Tuning a minibinder against the Bacillales tail terminator

Our target was the tail terminator from Bacillales.

Target sequence: MDRELAVLIELVNEAYPELATVVNVDDWMAQRFQPPIAFLLTQGVREEGRSLTSYQVVSEAAIVLHYPKVDGIYQPLSVEPLRELLRQRQFSYQGKTSGLSIEIDSSTLRIWRDKKDRTEIAFQFTYNVAVQRAATNKISEFDVEGVRS

Starting binder sequence: GKIVNLELYLRMKKEDTGEIKNIYIEIKDVDVESPTALPEVLMYVMRRVNEPFPKIENQEEIREKIEEVIKRLLNQ

Computed backbone of the complex, before any changes:
Amino acid sequence: MDRELAVLIELVNEAYPELATVVNVDDWMAQRFQPPIAFLLTQGVREEGRSLTSYQVVSEAAIVLHYPKVDGIYQPLSVEPLRELLRQRQFSYQGKTSGLSIEIDSSTLRIWRDKKDRTEIAFQFTYNVAVQRAATNKISEFDVEGVRS
Amino acid sequence: GKIVNLELYLRMKKEDTGEIKNIYIEIKDVDVESPTALPEVLMYVMRRVNEPFPKIENQEEIREKIEEVIKRLLNQ
């Protein structure tokens, strides 16, 4: 599981401790899930240089809260647990399992409730990545022999 | 000049992984009386060593050991 998706799962699990998550796109498209659930997706937007040894990744998160149905009526899930958690953490979040620290851009937070069965949430977030350097080789044992003919 | 063939057998172990690489090098038609035989053979062997290991921290140690073997072979 990639680290972006892992930190998003941690964020949603903290905001909604009893809500199951779906991250497999095929399962989500085929409706192989039972509400209430959250479907989670991340997608890279761009990468920017920050220093000689690091660059910044900008990514977009999507969260879809699928409502449970009781007696034929959808029971809306509130976005307020998520909003309150984000405010409490000053729009920063550190994933304990993933080890990824993200900064959430509050100006990009969008919420749609135009469907009867779900709420859709999107925002951009950023994190830094170290620049990888080529490995060098140290030879601990070396033998050479030759023959002449 | 005297023309010979040289065969070198190299065994190299990486410190970090323990991976062992064996390299066989055959150099044909070496004129042992040529004043450039040593540097030419050494250059070729070092290219072959650096193919699997392009950046060796202890390159000079490796080069010196190879050079001594080549010197012995050319002076037989």
């Amino acid at each position: 599981m990639d680290r972006e998706l892992a930190v998003l799962i941690e964020l949603v699990n903290e905001a909604y401790p009893e809500l199951a998550t779906v991250v497999n796109v095929d399962d989500w498209m085929a409706q192989r899930f039972q509400p209430p659930i959250a479907f989670l997706l991340t997608q890279g937007v761009r990468e920017e240089g920050r220093s000689l040894t690091s660059y910044q990744v900008v990514s977009e998160a999507a969260i879809v809260l699928h409502y449970p149905k009781v007696d034929g009526i959808y029971q809306p899930l509130s976005v307020e647990p998520l909003r309150e958690l984000l405010r409490q953490r000053q729009f920063s979040y550190q994933g304990k399992t993933s080890g990824l620290s993200i900064e959430i851009d509050s100006s990009t937070l969008r919420i749609w409730r135009d469907k009867k069965d779900r709420t859709e949430i999107a925002f951009q977030f950023t994190y830094n990545v170290a620049v990888q350097r080529a490995a060098t080789n140290k030879i601990s044992e070396f033998d050479v022999e030759g023959v002449r003919s | 000049g005297k023309i010979v063939n040289l065969e070198l057998y190299l065994r190299m172990k990486k410190e970090d992984t323990g991976e062992i690489k064996n390299i066989y090098i055959e150099i044909k038609d070496v004129d042992v009386e040529s004043p450039t035989a040593l540097p030419e053979v050494l250059m070729y062997v070092m290219r072959r060593v650096n193919e699997p290991f392009p950046k060796i921290e202890n390159q000079e140690e490796i080069r010196e050991k190879i050079e001594e073997v080549i010197k012995r072979l050319l002076n037989q």

All structures and binding changes described here were predicted by computation, not observed in an experiment.

We begin with the binder carrying valine 4 to tyrosine and isoleucine 66 to phenylalanine, which was predicted to underperform our baseline, the starting design. Val4 had rested against the target's Arg148, and Ile66, in the binder's second helix, against its Phe142. The variant could not be placed reliably on the target. The larger rings may have crowded these sites, but we cannot tell which mattered, and neither was kept.

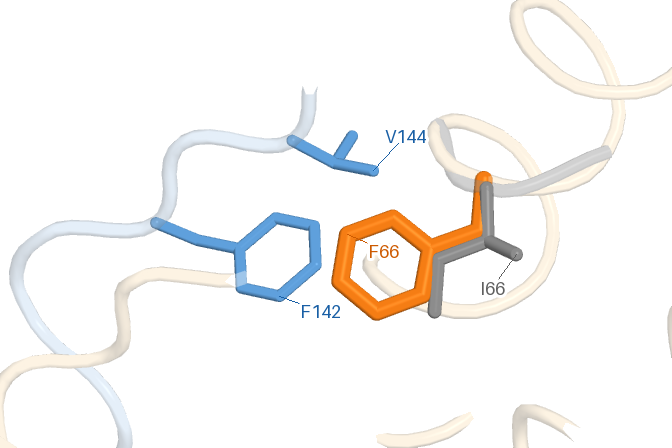
Isoleucine 66 to phenylalanine on the earlier pose, with the old side chain gray, the new one orange, and target Phe142 and Val144 blue. Only one of the repeated predictions is pictured each time, with dashes for its possible hydrogen bonds; some don't hold up in repeat predictions, and the text doesn't count them.

Once asparagine 58 to glutamate and lysine 65 to arginine were in place, predicted binding was about as before. In its loop, Glu58 kept the hydrogen bond to the backbone of target Ile139 and added packing there and on Lys138. The helical Arg65 still lay against target Phe142 and now bonded to its backbone. The extra contacts brought no clear benefit, so the baseline stood.

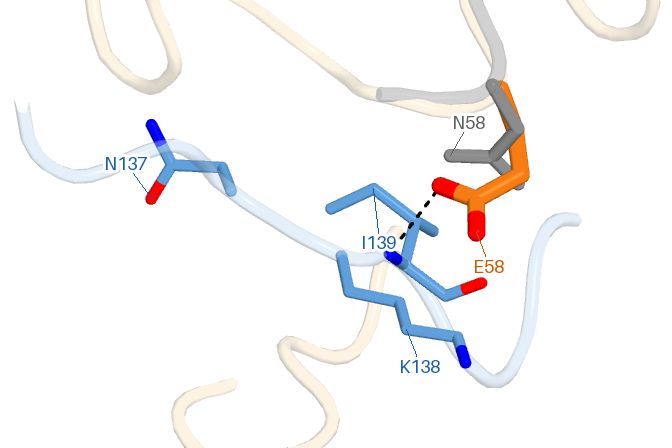
Asparagine 58 to glutamate, beside target Asn137, Lys138 and Ile139.

Against the target, the glutamate 57 to glutamine variant was predicted to perform on par with the baseline. This loop residue kept its backbone bond to target Asn137 and its contact with Lys138, and also reached Ala135, while the binder's Glu15 lost its salt bridge to target Lys138. The charge at position 57 seemed dispensable, though glutamate stayed.

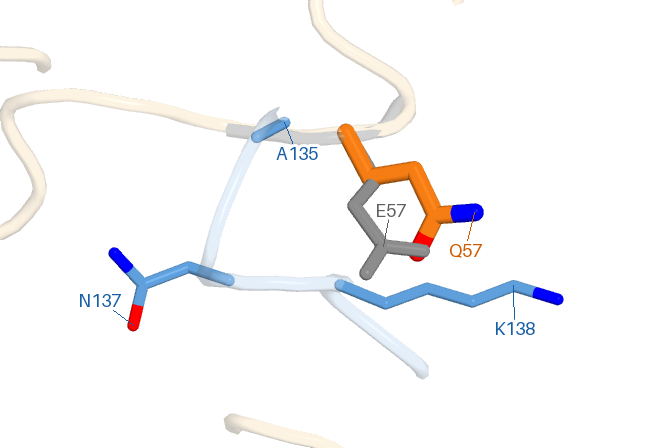
Glutamate 57 to glutamine, beside target Ala135, Asn137 and Lys138.

Swapping lysine 2 to glutamine and tyrosine 9 to histidine left an about equally good predicted binder. The first change removed a positive charge near target Arg148, with no evident reward. Position 9, in the binder's first strand, held target Glu145 through a backbone hydrogen bond, which histidine supplied too. The baseline was unchanged.

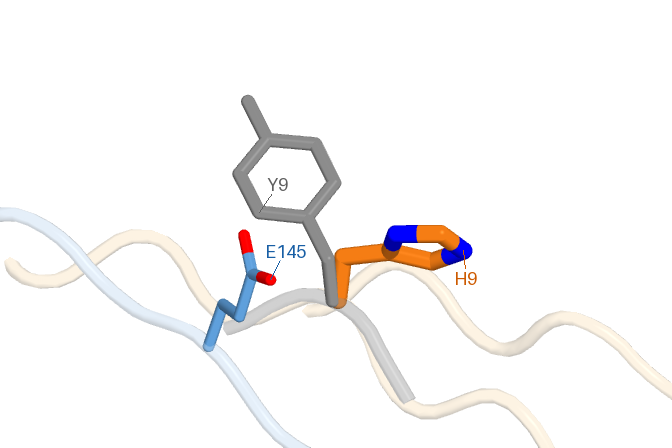
Tyrosine 9 to histidine, opposite target Glu145.

The binder with lysine 13 to histidine was predicted to underperform the baseline. Lys13, also in the first strand, had paired its backbone with target Ser140 and Glu141 while its side chain formed a salt bridge with Glu141. The variant had no dependable bound structure and was dropped. Histidine, shorter and mostly neutral, was probably a poor partner for that acid.

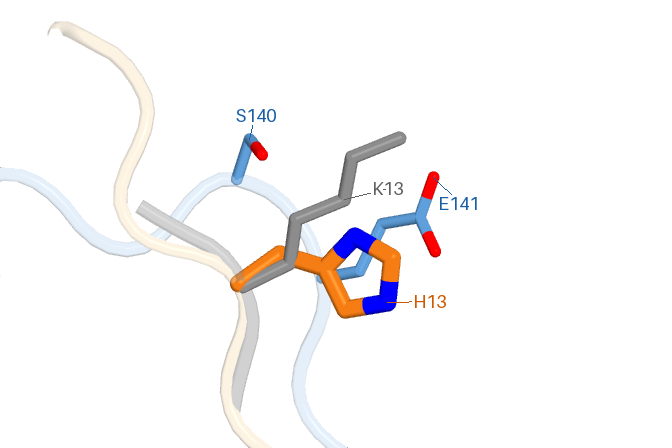
Lysine 13 to histidine on the earlier pose, with target Ser140 and Glu141.

Next came the binder carrying lysine 2 to leucine and phenylalanine 53 to alanine, which fell below the baseline in predicted binding. Its placement was uncertain, and it was set aside. The loop residue Phe53 had covered target Asn137 and Ile139, which alanine could hardly do. That loss is a plausible cause, although the leucine near target Arg148 was never tested alone.

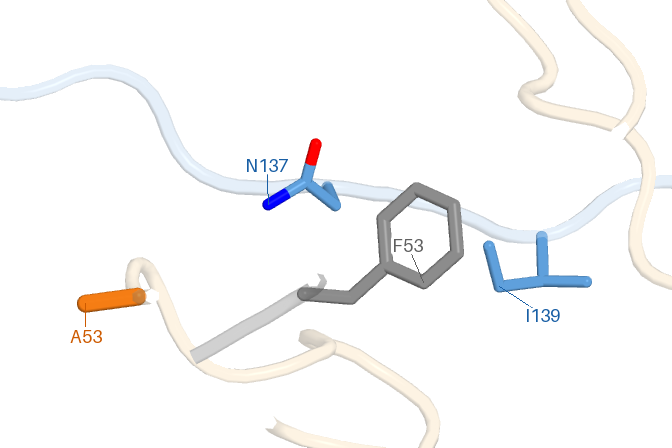
Phenylalanine 53 to alanine on the earlier pose, with target Asn137 and Ile139.

Once leucine 6 to serine and lysine 13 to arginine were introduced, the binder was expected to bind more loosely. No convincing complex emerged, so both strand changes were discarded. Serine may have given up leucine's packing against target Arg148, or arginine, despite keeping the charge, may have fitted target Glu141 less well.

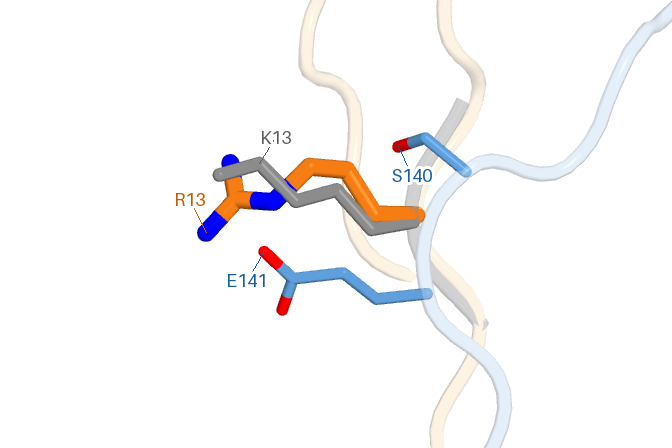
Lysine 13 to arginine on the earlier pose, with target Ser140 and Glu141.

The variant with glutamate 40 to aspartate and arginine 47 to tyrosine performed better than the baseline in the predictions. Neither position, both in the binder's first helix, had made a lasting target contact. Now Asp40 met the target's Trp28 and Met29 and formed a salt bridge with its Arg118, while Tyr47 lay against its hydrophobic Val25 and Leu41. The binder's Thr36 and Met43 also gained contacts. Together the changes apparently brought this helix onto a second patch of the target, and the variant became the baseline.

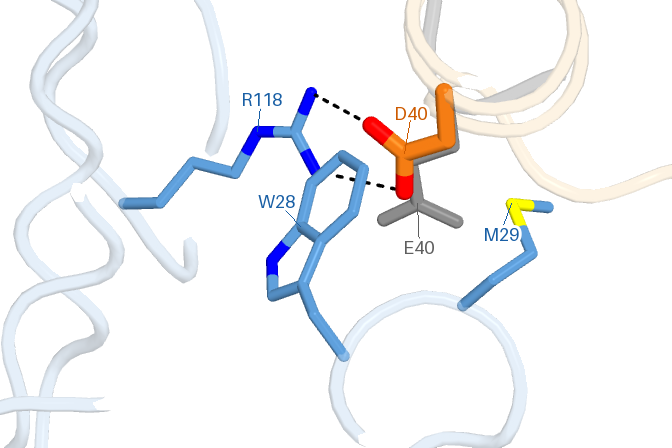
Glutamate 40 to aspartate, with target Trp28, Met29 and Arg118.

Swapping aspartate 40 to glutamine left a weaker predicted binder. Its bound arrangement was too uncertain to read, but a neutral amide cannot reproduce the salt bridge to target Arg118. Since the original glutamate had made no stable contact either, short length may have mattered alongside charge. Asp40 stayed.

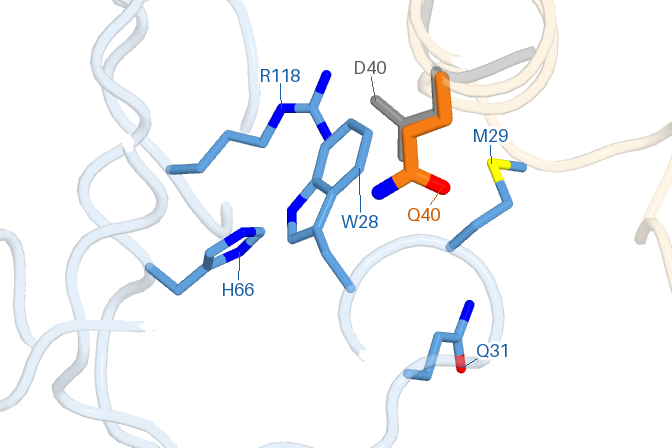
Aspartate 40 to glutamine on the earlier pose, near target Trp28, Met29 and Arg118.

The binder with arginine 11 to lysine and lysine 13 to serine was computed to underperform the baseline. Both strand positions kept their backbone hydrogen bonds, but the salt bridges to target Glu141 and Asp143 disappeared, and contacts around the binder's first helix shifted. Backbone pairing alone seemed to make less of this acidic stretch, and neither change was retained.

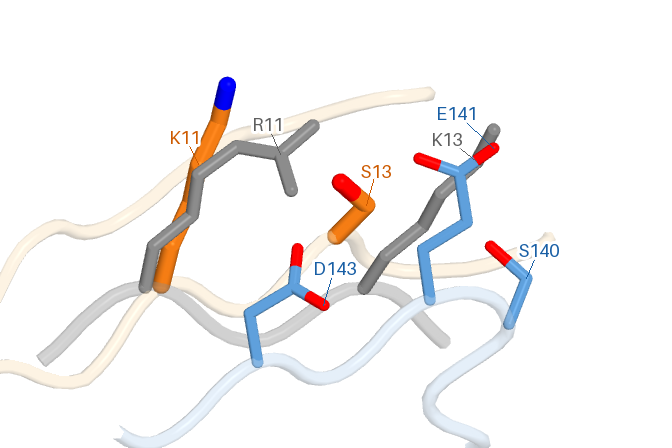
Arginine 11 to lysine and lysine 13 to serine, opposite target Ser140, Glu141 and Asp143.

Now consider the binder carrying threonine 36 to serine and phenylalanine 53 to tyrosine, which was predicted to outperform the baseline by a wide margin. Thr36 had pressed against target Lys115 and Arg118, whereas serine only grazed that area. Tyr53 covered target Asn137 and Ile139 just as phenylalanine had. Elsewhere, binder Tyr44 gained contact with target Asp26, and binder Lys55 with target Thr136 and Asn137, while Asp40 left target Met29. A smaller residue 36 may have let the helix settle, but the contacts do not explain so large a gain or assign it to either change. Both entered the baseline.

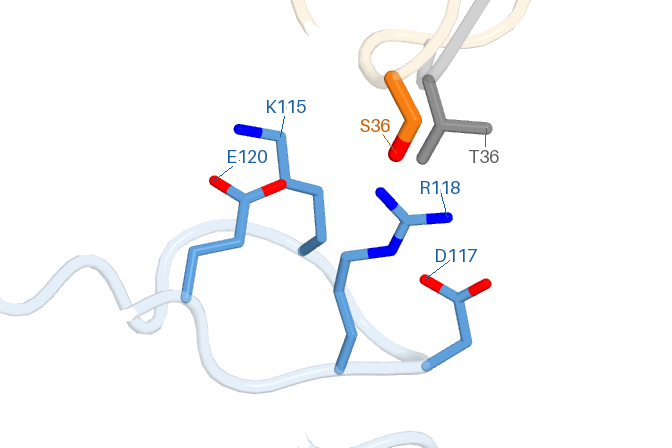
Threonine 36 to serine, near target Lys115, Asp117, Arg118 and Glu120.

Once lysine 55 to tyrosine was introduced, the binder was predicted to bind more tightly. This loop lysine had formed a salt bridge with target Glu47, but also sat near the positive Arg133. Tyrosine hydrogen-bonded to Glu47 instead, kept the backbone bond to target Asn137, and spread across the target's Gly44 to Glu47, Ala134 and Thr136. Broader packing and relief from repulsion probably outweighed the lost salt bridge, and Tyr55 was carried forward.

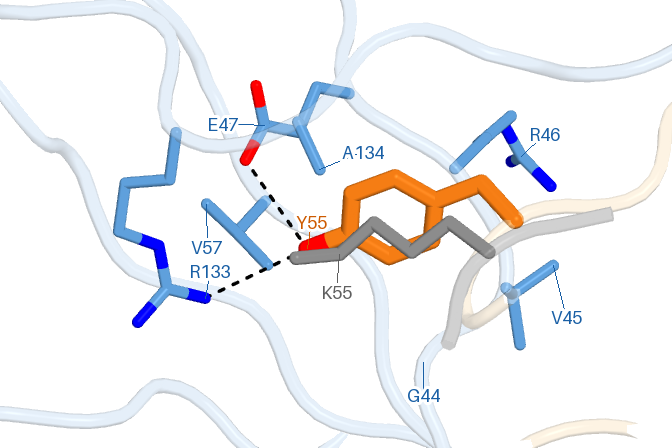
Lysine 55 to tyrosine, with target Gly44 to Glu47, Arg133 and Ala134.

Against the target, the tyrosine 47 to lysine variant was predicted to perform far worse than the baseline. Lysine touched target Leu41 in place of Val25. The binder's Ile27 also lost target Met29, and its Tyr55 lost target Val45 and Arg46. This hydrophobic patch seemed to prefer a ring to a flexible, charged chain, consistent with the original arginine finding no hold there. Tyr47 remained.

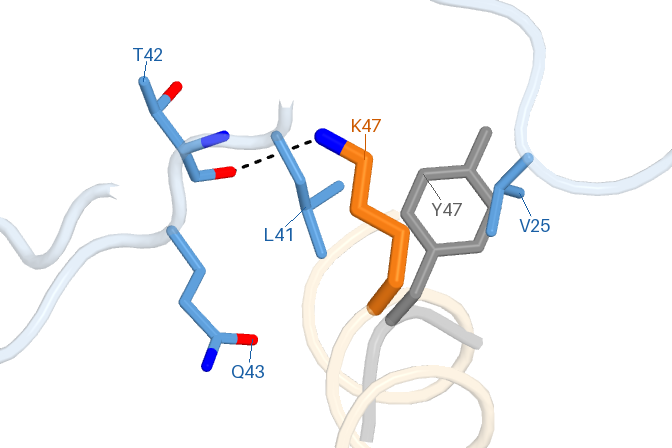
Tyrosine 47 to lysine, near target Val25, Leu41, Thr42 and Gln43.

Swapping leucine 6 to valine and tyrosine 9 to tryptophan left predicted binding about the same. Tryptophan added packing on target Gly146 and Val147, but valine gave up target Arg148, as did the binder's Leu74 and Gln76. Gains and losses may have cancelled, and the baseline held.

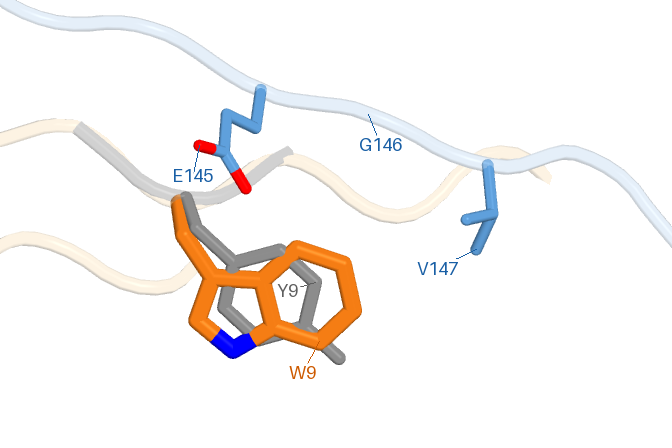
Tyrosine 9 to tryptophan, with target Glu145, Gly146 and Val147.

The binder with serine 36 to glutamine trailed the baseline in computed binding. Serine had touched only target Lys115, while glutamine added packing and a hydrogen bond with Arg118, so the contacts alone do not explain the decline. Threonine had also reached Arg118, hinting that this helix position was better left small. Serine was kept.

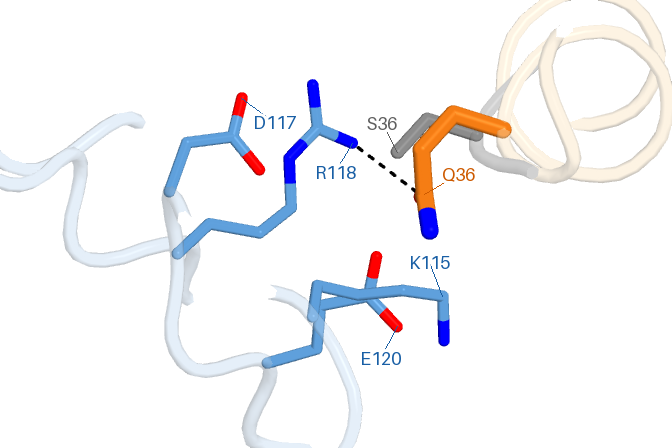
Serine 36 to glutamine, near target Lys115, Asp117, Arg118 and Glu120.

Then came the binder carrying glutamate 15 to glutamine, which roughly matched the baseline in predicted binding. This loop residue lost its salt bridge to target Lys138 but kept the backbone bond and its packing against Lys138 and Ser140. The charge pair apparently added little, as is common where water competes for charges. The change was not taken up.

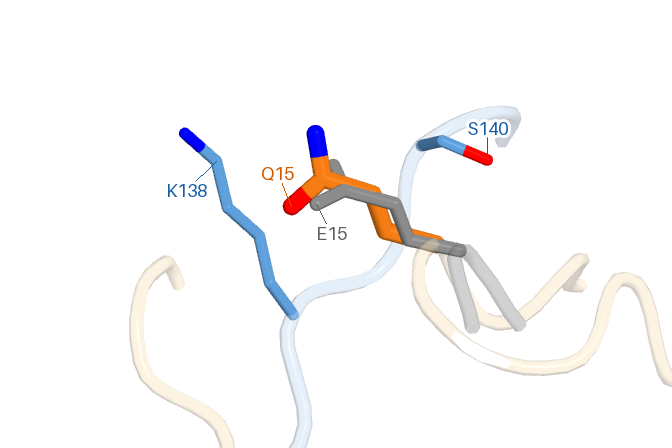
Glutamate 15 to glutamine, beside target Lys138 and Ser140.

Once glutamate 7 to isoleucine was in place, the binder was expected to bind much as before. Either residue paired its backbone with target Val147 and leaned against it, suggesting that side-chain identity mattered little at this strand position. Glu7 stayed.

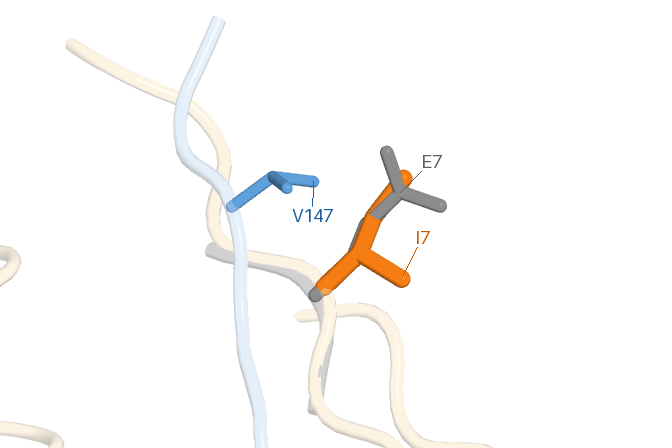
Glutamate 7 to isoleucine, opposite target Val147.

The leucine 10 to histidine variant performed worse than the baseline in the predictions. From the first strand, histidine still contacted target Phe142 and Val144, but a polar ring probably suited these hydrophobic partners less well than leucine did. The binder's Tyr55 also lost touch with target Thr136, and the change was rejected.

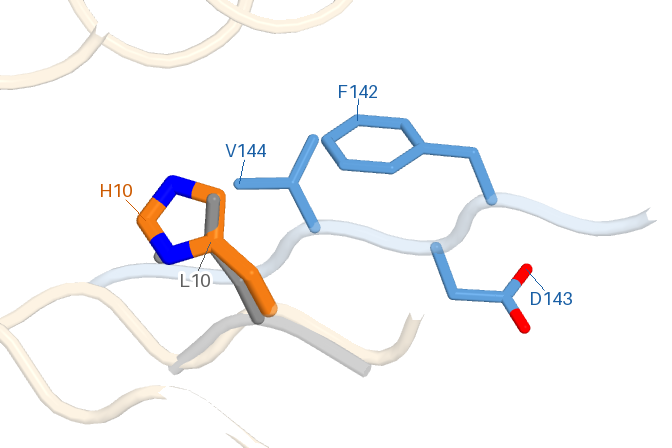
Leucine 10 to histidine, with target Phe142, Asp143 and Val144.

Swapping arginine 11 to methionine left an about equally good predicted binder, so the baseline stood. Methionine kept the backbone bond to target Asp143 and lay along Glu141 and Asp143 without salt bridges. Charge here seemed optional, at least with the binder's Lys13 present.

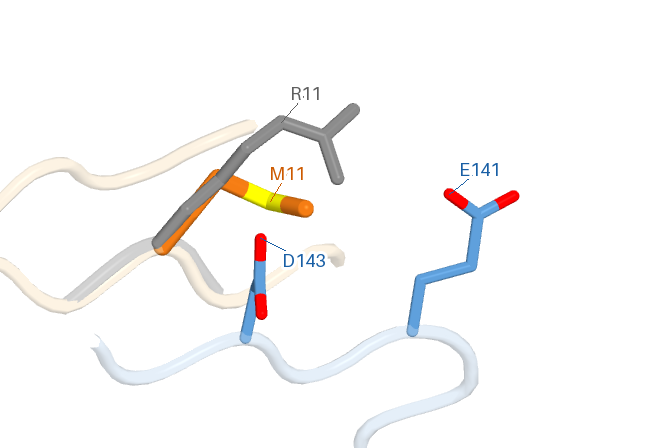
Arginine 11 to methionine, opposite target Glu141 and Asp143.

The best design overall therefore carried Ser36, Asp40, Tyr47, Tyr53 and Tyr55. It was predicted to bind far better than the starting design, with a confidently modelled interface.

Final binder sequence: GKIVNLELYLRMKKEDTGEIKNIYIEIKDVDVESPSALPDVLMYVMYRVNEPYPYIENQEEIREKIEEVIKRLLNQ

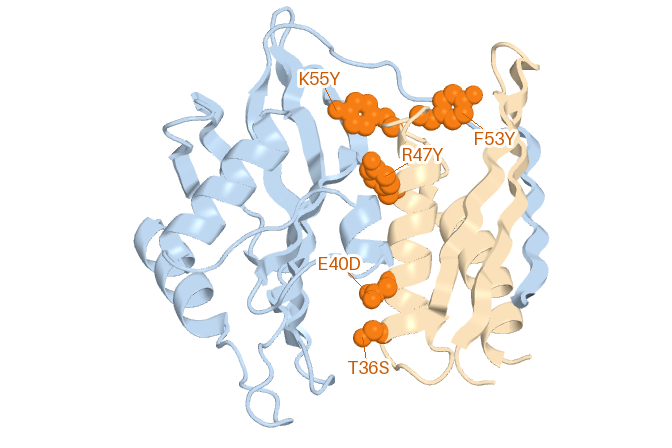
The final complex, with the target pale blue, the binder pale orange, and side chains that differ from the start as orange spheres.

So what did this target want? The predictions favored a binder whose residues 5 to 15 paired backbone to backbone along the target's Lys138 to Ser149. They favored hydrophobic cover for the target's Ile139, Phe142 and Val144, supplied by the binder's Leu10, Met12, Ile62, Ile66 and Val69, and a lysine at 13 facing target Glu141. Binder positions 7, 9, 11, 15 and 57 were more forgiving.

Beyond that strand, the predictions favored a first helix engaged with a second patch: a small residue at 36, a short acid at 40 for target Arg118, and an aromatic ring at 47 for target Val25. In the following loop they favored tyrosines, at 53 over target Ile139 and at 55 across target Gly44 to Glu47. They argued against a positive charge at binder position 47, a polar residue at 10, glutamine at 36 or 40, and replacing Lys13. Less certainly, since those changes came in pairs, they discouraged extra bulk at 4 and 66 and stripping back the side chain at 53.